Biochemist: The target is an ASCH domain-containing protein from Cylindrospermum stagnale: MTINLAKKKQIPDPLISGIKTVTRRNWSLKTYQIITSAYDKGKKQHQAWTNCTFVPGAIQMGTITLTHRPYLEQLEDMPEEDVYHEGNLWESKIEFIQMLNFPLDEELCVVRFNFNQNILDNN
The starting minibinder is: MKEKIEQVRKLVKNAKTDKEAMKIVEKFAKENGLDVEEFKVEAIFFFMFSGGPFDLFGQARKLNQ

Predicted structure:
């Protein structure tokens, strides 16, 4: 979702630029338990694909490094500063919440991370 | 792992929910002799930003149906 919105606004993908350091997911409790169990066992780095919006069909590879244990948070309780950390594509928390269109009491899985593109060589 | 992830991507892209996708991933891991729990974790994060059922696109937006 965030990548598609950045494309419509003709700005760099916030994930690739490093602005995006948090994401929210309406995942099932089972999915949440799987990722928290892995985190608790020490698995904090993961490989990820992302689409490049300027090159059709291209896939960007990168490493997600979790900076916190994933947690559940009601949408209403989202800190205002997370509007920036979700990708800086909205002017306010209200605008961000309206885009998501979940109830304010919806518990979302919050994942905090850094994304770094994979290093292939010194080129 | 990358080859297996690319194969399972074709199976999960049509799932509508993370629950459906997880069943596909689990079945694929068992059929291919992979560590099921490890493969599930890698699939979640691998596809997290890929626009599928583990991304917001697959779960989040019913009003734009």
């Amino acid at each position: 979702m965030t990548i598609n919105l950045a494309k419509k606004k003709q700005i760099p993908d916030p994930l690739i630029s490093g602005i995006k350091t948090v994401t929210r997911r309406n995942w099932s409790l089972k999915t949440y338990q799987i990722i928290t169990s892995a985190y608790d066992k020490g698995k904090k780095q993961h490989q990820a694909w992302t689409n490049c919006t300027f090159v059709p069909g291209a896939i960007q590879m990168g490493t997600i490094t979790l900076t916190h244990r994933p947690y559940l948070e009601q949408l209403e309780d989202m800190p205002e500063e997370d509007v920036y950390h979700e990708g800086n594509l909205w002017e306010s928390k209200i605008e961000f919440i309206q885009m998501l269109n979940f109830p304010l009491d919806e518990e979302l899985c919050v994942v905090r991370f850094n994304f770094n593109q994979n290093i292939l060589d010194n080129n | 792992m990358k080859e297996k992830i690319e194969q399972v991507r074709k199976l999960v892209k049509n799932a509508k929910t993370d629950k459906e996708a997880m069943k596909i991933v689990e079945k694929f891991a068992k059929e291919n002799g992979l560590d099921v729990e490890e493969f599930k974790v890698e699939a979640i994060f691998f596809f997290m930003f890929s626009g599928g059922p583990f991304d917001l696109f697959g779960q989040a937006r019913k009003l734009n149906q």

Structural biologist: Every structure and outcome here is computed, and none has been confirmed by experiment.

Biochemist: Rate the binder mutations M48Y and F54L as positive, negative or null for predicted affinity.

Structural biologist: Strongly negative, most likely. In the reference, the starting design, Met48 lies against the target's Trp27, Ile64 and Val111, while the binder's Phe54 makes backbone hydrogen bonds to target Arg25 and Trp27. The candidate has no reliable bound arrangement. A rigid, polar-tipped tyrosine may fit poorly where flexible methionine sits, but either mutation could be responsible.

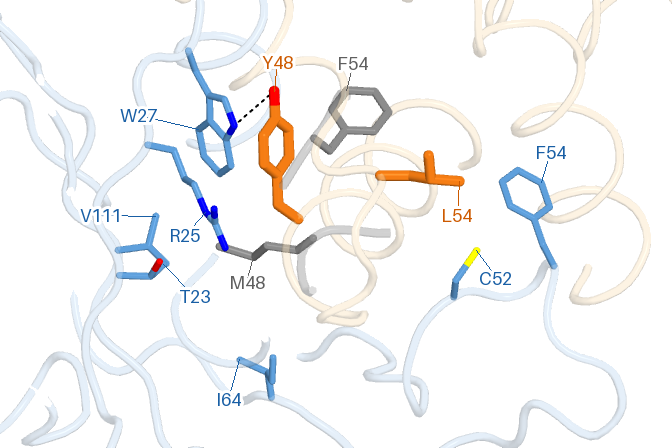
M48Y and F54L near target Arg25, Trp27 and Ile64, with old side chains gray, new ones orange and target residues blue. The close-ups each come from a single predicted structure, whose polar contacts are dashed; the text counts only contacts that most of the models share.

Biochemist: Is predicted binding diminished with I44Y and F46V?

Structural biologist: Yes, greatly. The binder's Ile44 nestles among target Trp27, Thr31, Ile34 and Ile35. Its Phe46 covers target Ala48, Trp49 and Met61 and pairs backbones with Gln47 and Trp49. No dependable complex emerges for the candidate; perhaps tyrosine crowds one site while valine underfills the other.

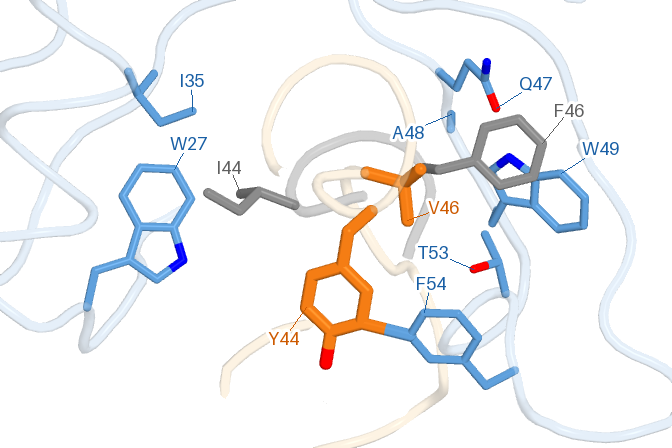
F46V and I44Y beside target Trp27, Ile35, Gln47 and Trp49.

Biochemist: Good or bad for modelled binding: K19E, F47M, L56Q and F57E?

Structural biologist: Good, and this becomes the reference. Binder position 56 trades leucine's contact with target Arg25 for a glutamine hydrogen bond to the Asn26 backbone. Position 57 leaves target Met1, and its glutamate hydrogen-bonds to Thr23 and lies along Arg25, despite the like-charged Glu86 nearby. Binder positions 19 and 47 still touch target Ser28 and Trp49, respectively. Polar side chains seem to suit this polar patch, though the four mutations share the credit.

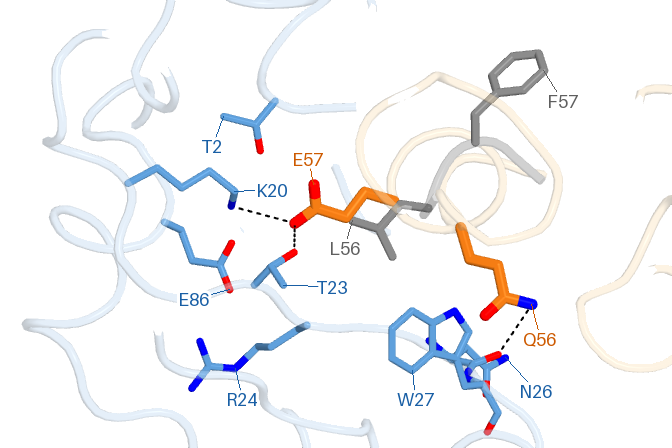
F57E and L56Q near target Thr23, Asn26 and Glu86, with the old binder laid onto the new pose.

Biochemist: Do F45V and E57L reduce the expected affinity?

Structural biologist: Yes, they reduce it. Valine at binder position 45 keeps target His46 and Ile64 but no longer reaches Ile35 or Leu66. Leu57 finds target Arg24 and Leu100 but cannot make glutamate's hydrogen bond to Thr23. Either loss could matter.

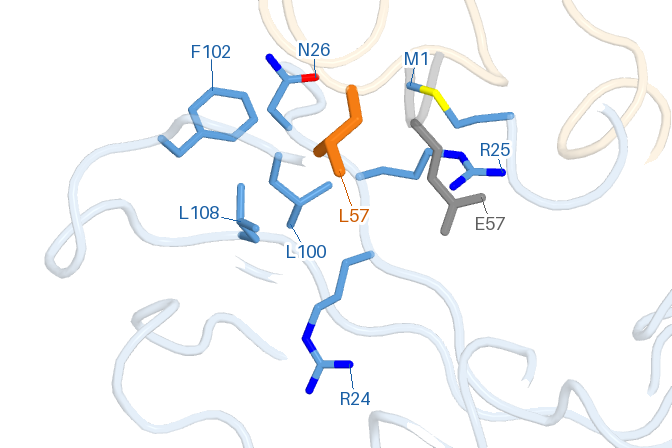
E57L among target Arg24, Arg25 and Leu100.

Biochemist: Label E6M, D18S, E42G and Q56N together as a predicted gain, loss or neutral.

Structural biologist: Loss. Met6 keeps the binder's contact with target Trp49, but the other three positions disengage. Asp18 gives up hydrogen bonds to target Ser28 and Thr31, Glu42 its links to target Lys43 and His46, and Gln56 its bond to target Asn26. The shorter replacements probably cannot reach.

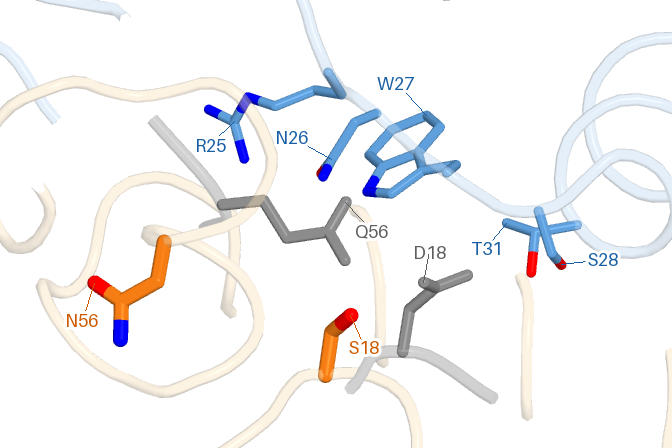
D18S and Q56N near target Asn26, Ser28 and Thr31.

Biochemist: How do E6K and F49D rate for predicted affinity?

Structural biologist: Very negative, most likely. The binder's Phe49 sits among target Ile3, Leu15, Thr23, Ile64 and Phe113, and aspartate retains only Ile3. Lys6 loses target Trp49, and the binder shifts. A charge is presumably unwelcome in that largely hydrophobic pocket.

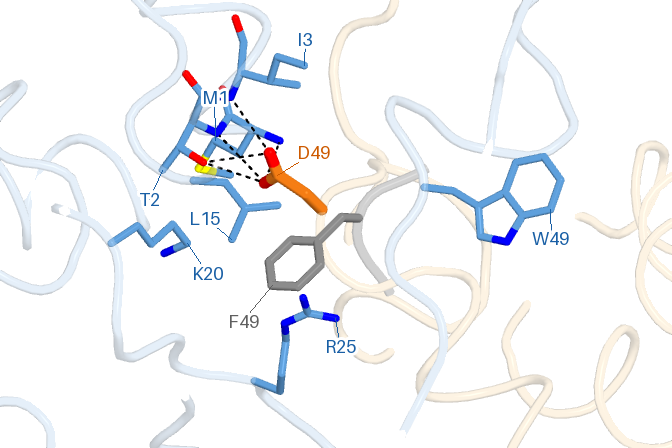
F49D near target Ile3, Leu15 and Arg25.

Biochemist: Is modelled binding weakened by K2E, M48Q, F49N and D55E?

Structural biologist: Yes, severely, and the candidate cannot be placed with confidence. In the reference, Lys2 only grazes the target, Asp55 forms a salt bridge with target Arg25, and Met48 and Phe49 supply hydrophobic contact. Turning those last two into polar amides is my main suspect, though neither is isolated.

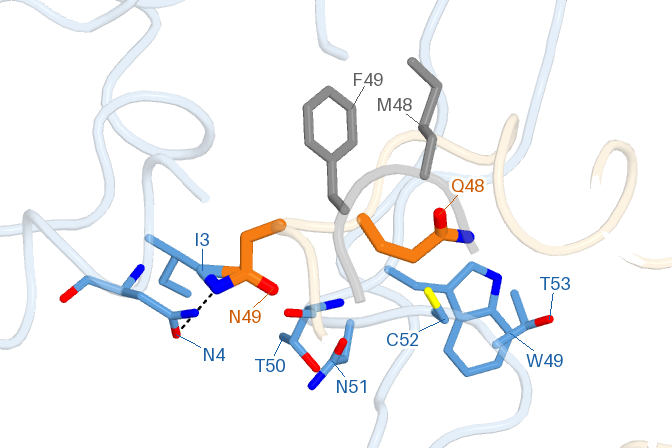
F49N and M48Q with target Ile3, Trp49 and Asn51.

Biochemist: Are E26D and F54H predicted to be good or bad for binding?

Structural biologist: Bad. The binder's Glu26 forms a salt bridge with target Lys30 that aspartate, one carbon shorter, does not. His54 keeps the backbone hydrogen bond to target Arg25 but loses the one to Trp27. The whole binder also moves, which blurs the cause.

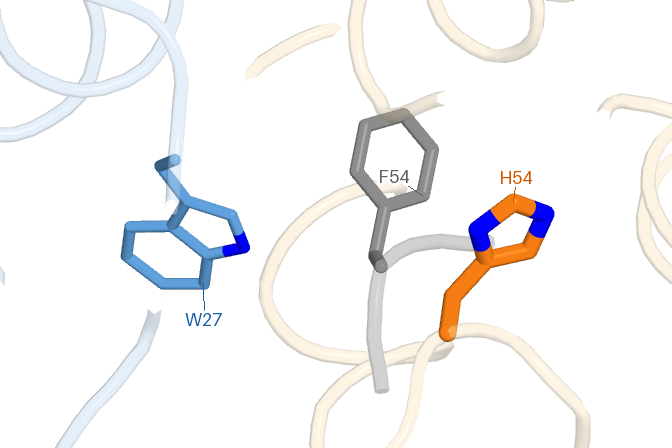
F54H beside target Trp27.

Biochemist: Do I5A, R9K, V41A and S50N lower the computed affinity?

Structural biologist: Yes, they lower it. The binder's Ala5 loses isoleucine's contact with target Trp49, and Ala41 merely brushes target Ile34 and Ala38, where valine sits snugly. Lys9 stays on target Trp49, and Asn50 adds a backbone hydrogen bond to target Asn51. The lost hydrophobic contact probably outweighs that bond.

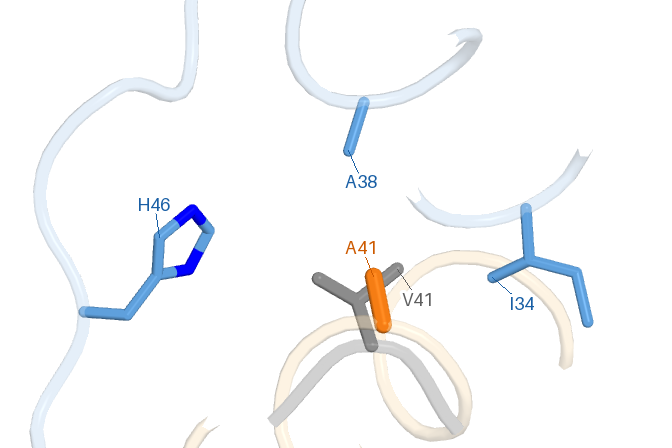
V41A facing target Ile34 and Ala38.

Biochemist: Gain, loss or neutral for predicted binding: E6A with A15V?

Structural biologist: Gain, so this is the new reference. The binder's Ala6 touches target Trp49 just as glutamate does, and position 15 has no steady target contact either way. Binder Lys2 picks up target Met61, while Phe46 loses target Ala48. These contacts do not really explain the improvement.

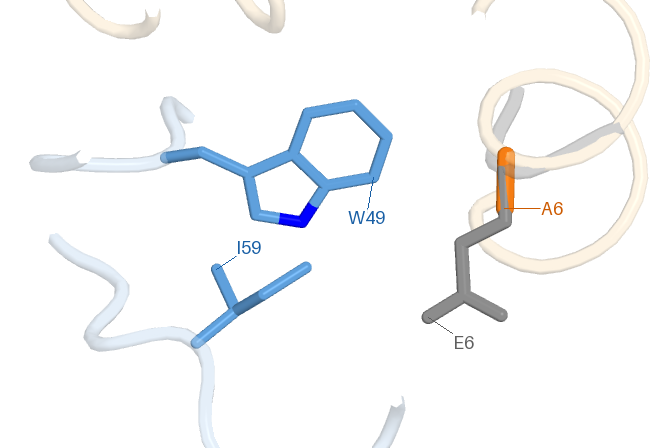
E6A near target Trp49 and Ile59.

Biochemist: Rate D18I, E42Q, F49T and L63Y for expected affinity.

Structural biologist: Sharply negative, most likely. The binder's Ile18 still touches target Trp27 but cannot make aspartate's hydrogen bonds, and Gln42 loses the bond to target His46. Thr49 keeps target Leu15 and Ile64 and bonds to the Trp49 backbone, but misses Phe113. That bond and Tyr63's new contact with target Asn101 apparently fail to compensate.

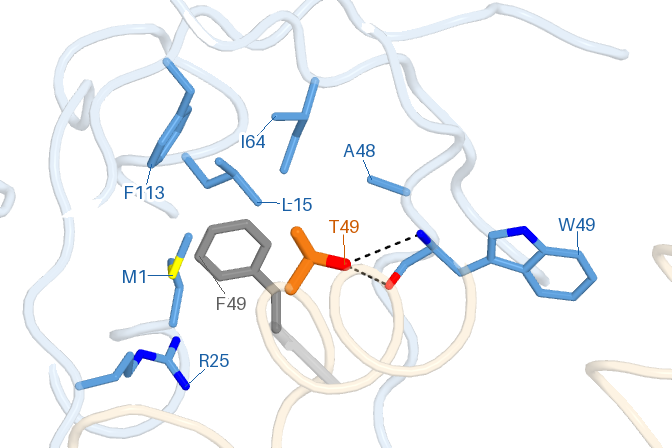
F49T among target Leu15, Trp49, Ile64 and Phe113.

Biochemist: Is predicted binding diminished with K2E, M48F, S50F and E57A?

Structural biologist: Yes, diminished, despite added contacts. The binder's Glu2 hydrogen-bonds to target Trp49, Phe48 additionally reaches target Thr23 and Val111, and Phe50 settles against target Trp49 and Asn51. But Ala57 gives up glutamate's bond to target Thr23 and its salt bridge, in this reference, with Lys20. The binder's salt bridge to target Lys30 also goes. Those polar losses may dominate.

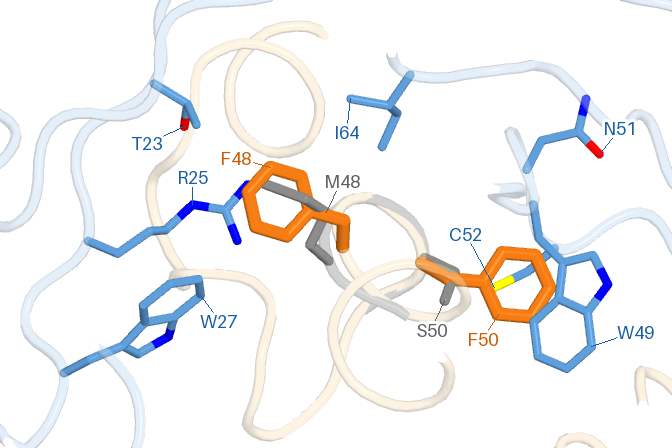
M48F and S50F near target Thr23, Trp27, Trp49 and Asn51.

Biochemist: Good or bad in the model: R9I, E19N, K40M and F49D?

Structural biologist: Very bad. The binder's Asp49 gains a salt bridge with target Arg25 but abandons Leu15, Ile64 and Phe113. Ile9 loses arginine's contacts with the target's Trp49 and Phe54. Asn19 stays on target Ser28, and Met40 stays on target Ile34 while removing a like charge near Lys30. Better charge pairing seems a poor substitute for a filled pocket.

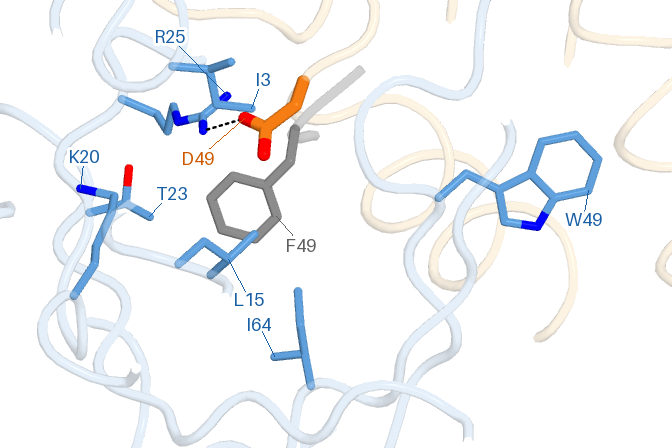
F49D with target Leu15, Arg25 and Ile64.

Biochemist: Do F45L and A60F reduce the predicted affinity?

Structural biologist: Yes, they reduce it. The binder's Leu45 holds target Ile35 and His46 but, like valine, misses Leu66, and neighbouring Phe46 loses its backbone bond to target Gln47. Phe60 makes no steady contact where alanine grazes target Leu100. Position 45 may need the ring's reach.

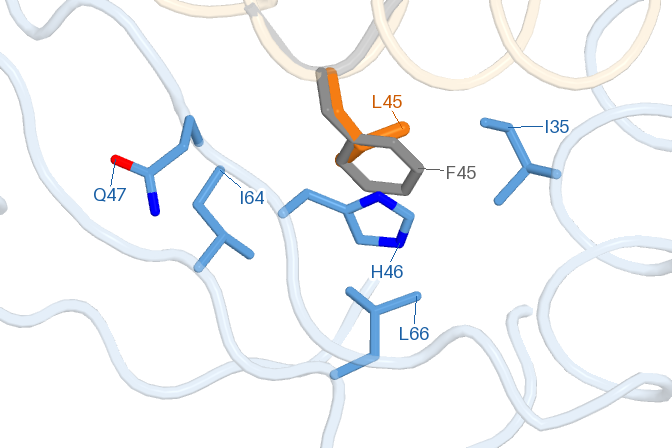
F45L near target Ile35, His46 and Leu66.

Biochemist: What label do E42R and I44R get for modelled binding?

Structural biologist: A heavy loss, with no trustworthy bound structure. In the reference, Glu42 hydrogen-bonds to target His46 and Ile44 fills the patch around target Trp27, Ile34 and Ile35. Arginine would bring a long, charged side chain into that hydrophobic spot, a plausible cause.

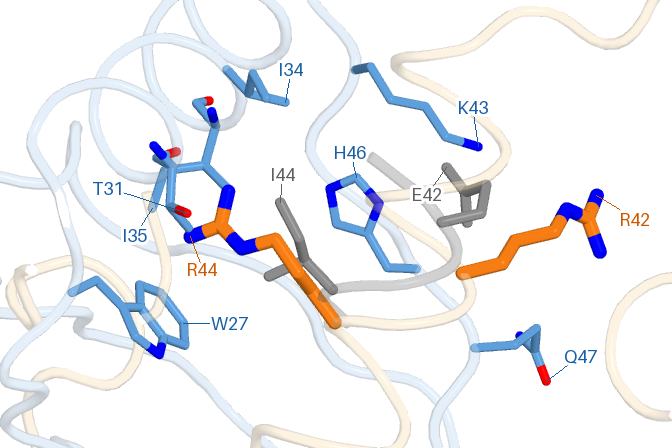
I44R and E42R near target Trp27, Ile34 and His46, with the candidate laid onto the reference pose.

Biochemist: Positive, negative or null for predicted affinity: D18E, G51P, E57R and R61M?

Structural biologist: Negative, most likely. The binder's Glu18 preserves the hydrogen bonds to target Ser28 and Thr31, while Pro51 and Met61 offer little or no contact. Arg57 loses target Lys20, Thr23 and Arg25, and the binder shifts. Reversing the charge beside two basic residues could explain it.

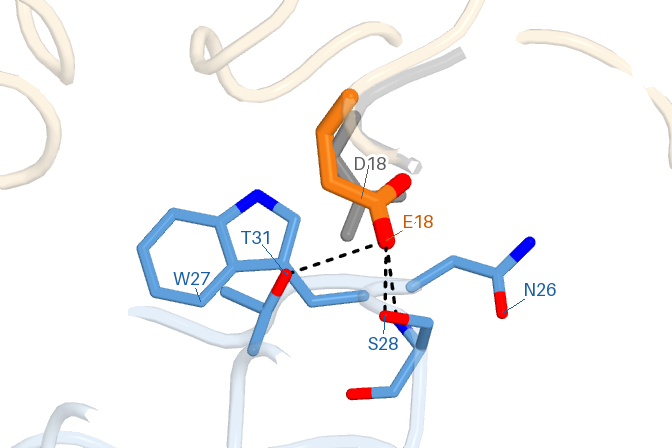
D18E beside target Trp27, Ser28 and Thr31.

Biochemist: Is binding expected to weaken with M22F and E26A?

Structural biologist: Yes, it weakens. Binder position 22 moves from target Ile34 to Lys30 and Thr31, and Ile44 loses target Ile34 too. Ala26 cannot form the salt bridge with target Lys30. Both that bridge and the coverage of Ile34 may count.

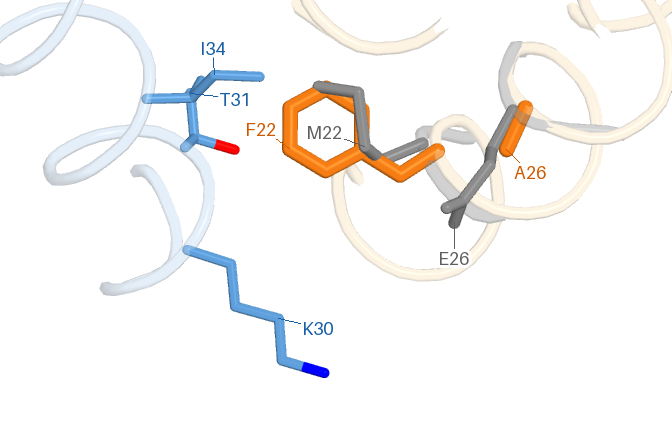
M22F and E26A near target Lys30, Thr31 and Ile34.

Biochemist: Are R9K, K13E, S50V and Q56E good or bad for computed binding?

Structural biologist: Neither, so the reference stays. The binder's Lys9 keeps target Trp49 but loses the target's Phe54, position 13 stays clear, and Val50 adds contact along target Trp49 to Asn51. Glu56 leaves target Asn26 and Trp27 to bond with Thr23 and lie along Arg25, while binder Glu57 loses its bridge to target Lys20. The changes appear to cancel.

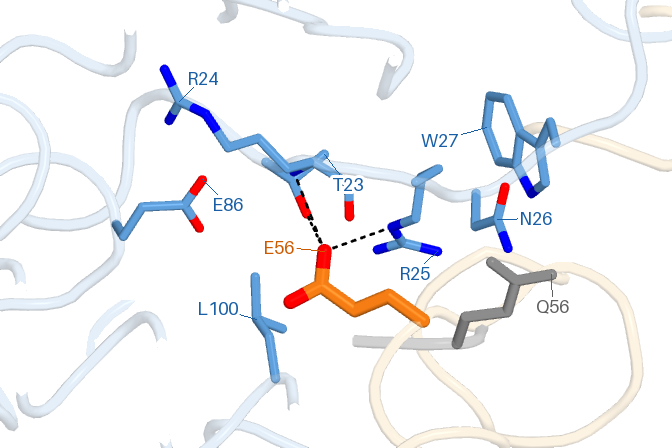
Q56E among target Thr23, Arg25, Asn26 and Glu86.

Biochemist: Do F54W and L63Q reduce the predicted affinity?

Structural biologist: No, they leave it about as is, and neither is kept. The binder's Trp54 retains both backbone hydrogen bonds, rests against target Trp27 and adds a bond to Thr31. Gln63 loses only a faint touch on target Met99, though binder Met47 slips off target Trp49. The extra contacts bring no evident net benefit.

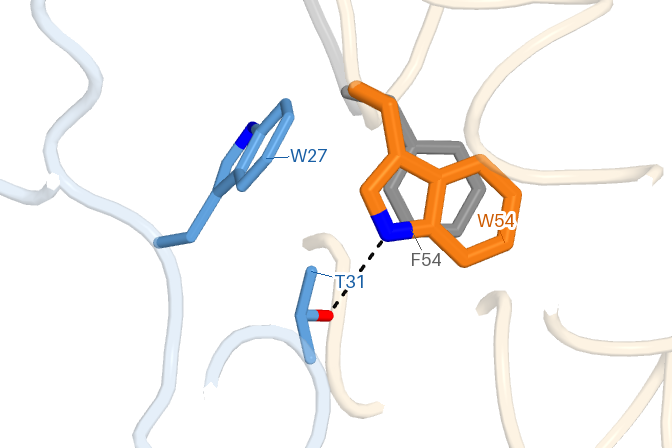
F54W beside target Trp27 and Thr31.

Biochemist: Which design is best overall?

Structural biologist: The one carrying K19E, F47M, L56Q and F57E, plus E6A and A15V. It is predicted to bind far better than the start, with a confidently modelled interface.
Its sequence is: MKEKIAQVRKLVKNVKTDEEAMKIVEKFAKENGLDVEEFKVEAIFFMMFSGGPFDQEGQARKLNQ

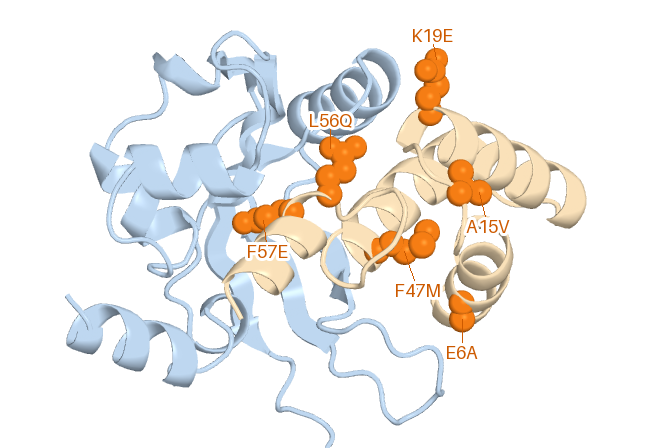
The final complex, with the target pale blue, the binder pale orange and side chains that differ from the start as orange spheres.

Biochemist: What does this target want from a binder?

Structural biologist: The predictions favor a hydrophobic core on the binder's third helix and following loop. That means Ile44 against target Trp27, Ile34 and Ile35; Phe45 reaching target Leu66; Phe46 over target Trp49 and Met61; Met48 against target Trp27 and Ile64; and Phe49 among target Leu15, Ile64 and Phe113. Binder Ile5, Met22 and Val41 extend that coverage, and position 54 accepts phenylalanine or tryptophan.

Around the core they favor polar partners: binder Asp18 for target Ser28 and Thr31, Glu26 for target Lys30, Glu42 for target His46, Asp55 for target Arg25, Gln56 for target Asn26, and Glu57 for target Lys20 and Thr23.

They disfavor charged or polar replacements in the core, especially at binder position 49, smaller side chains at 45, and losing the glutamates at 26 or 57. Since every candidate changes several residues at once, each single-position preference remains an inference.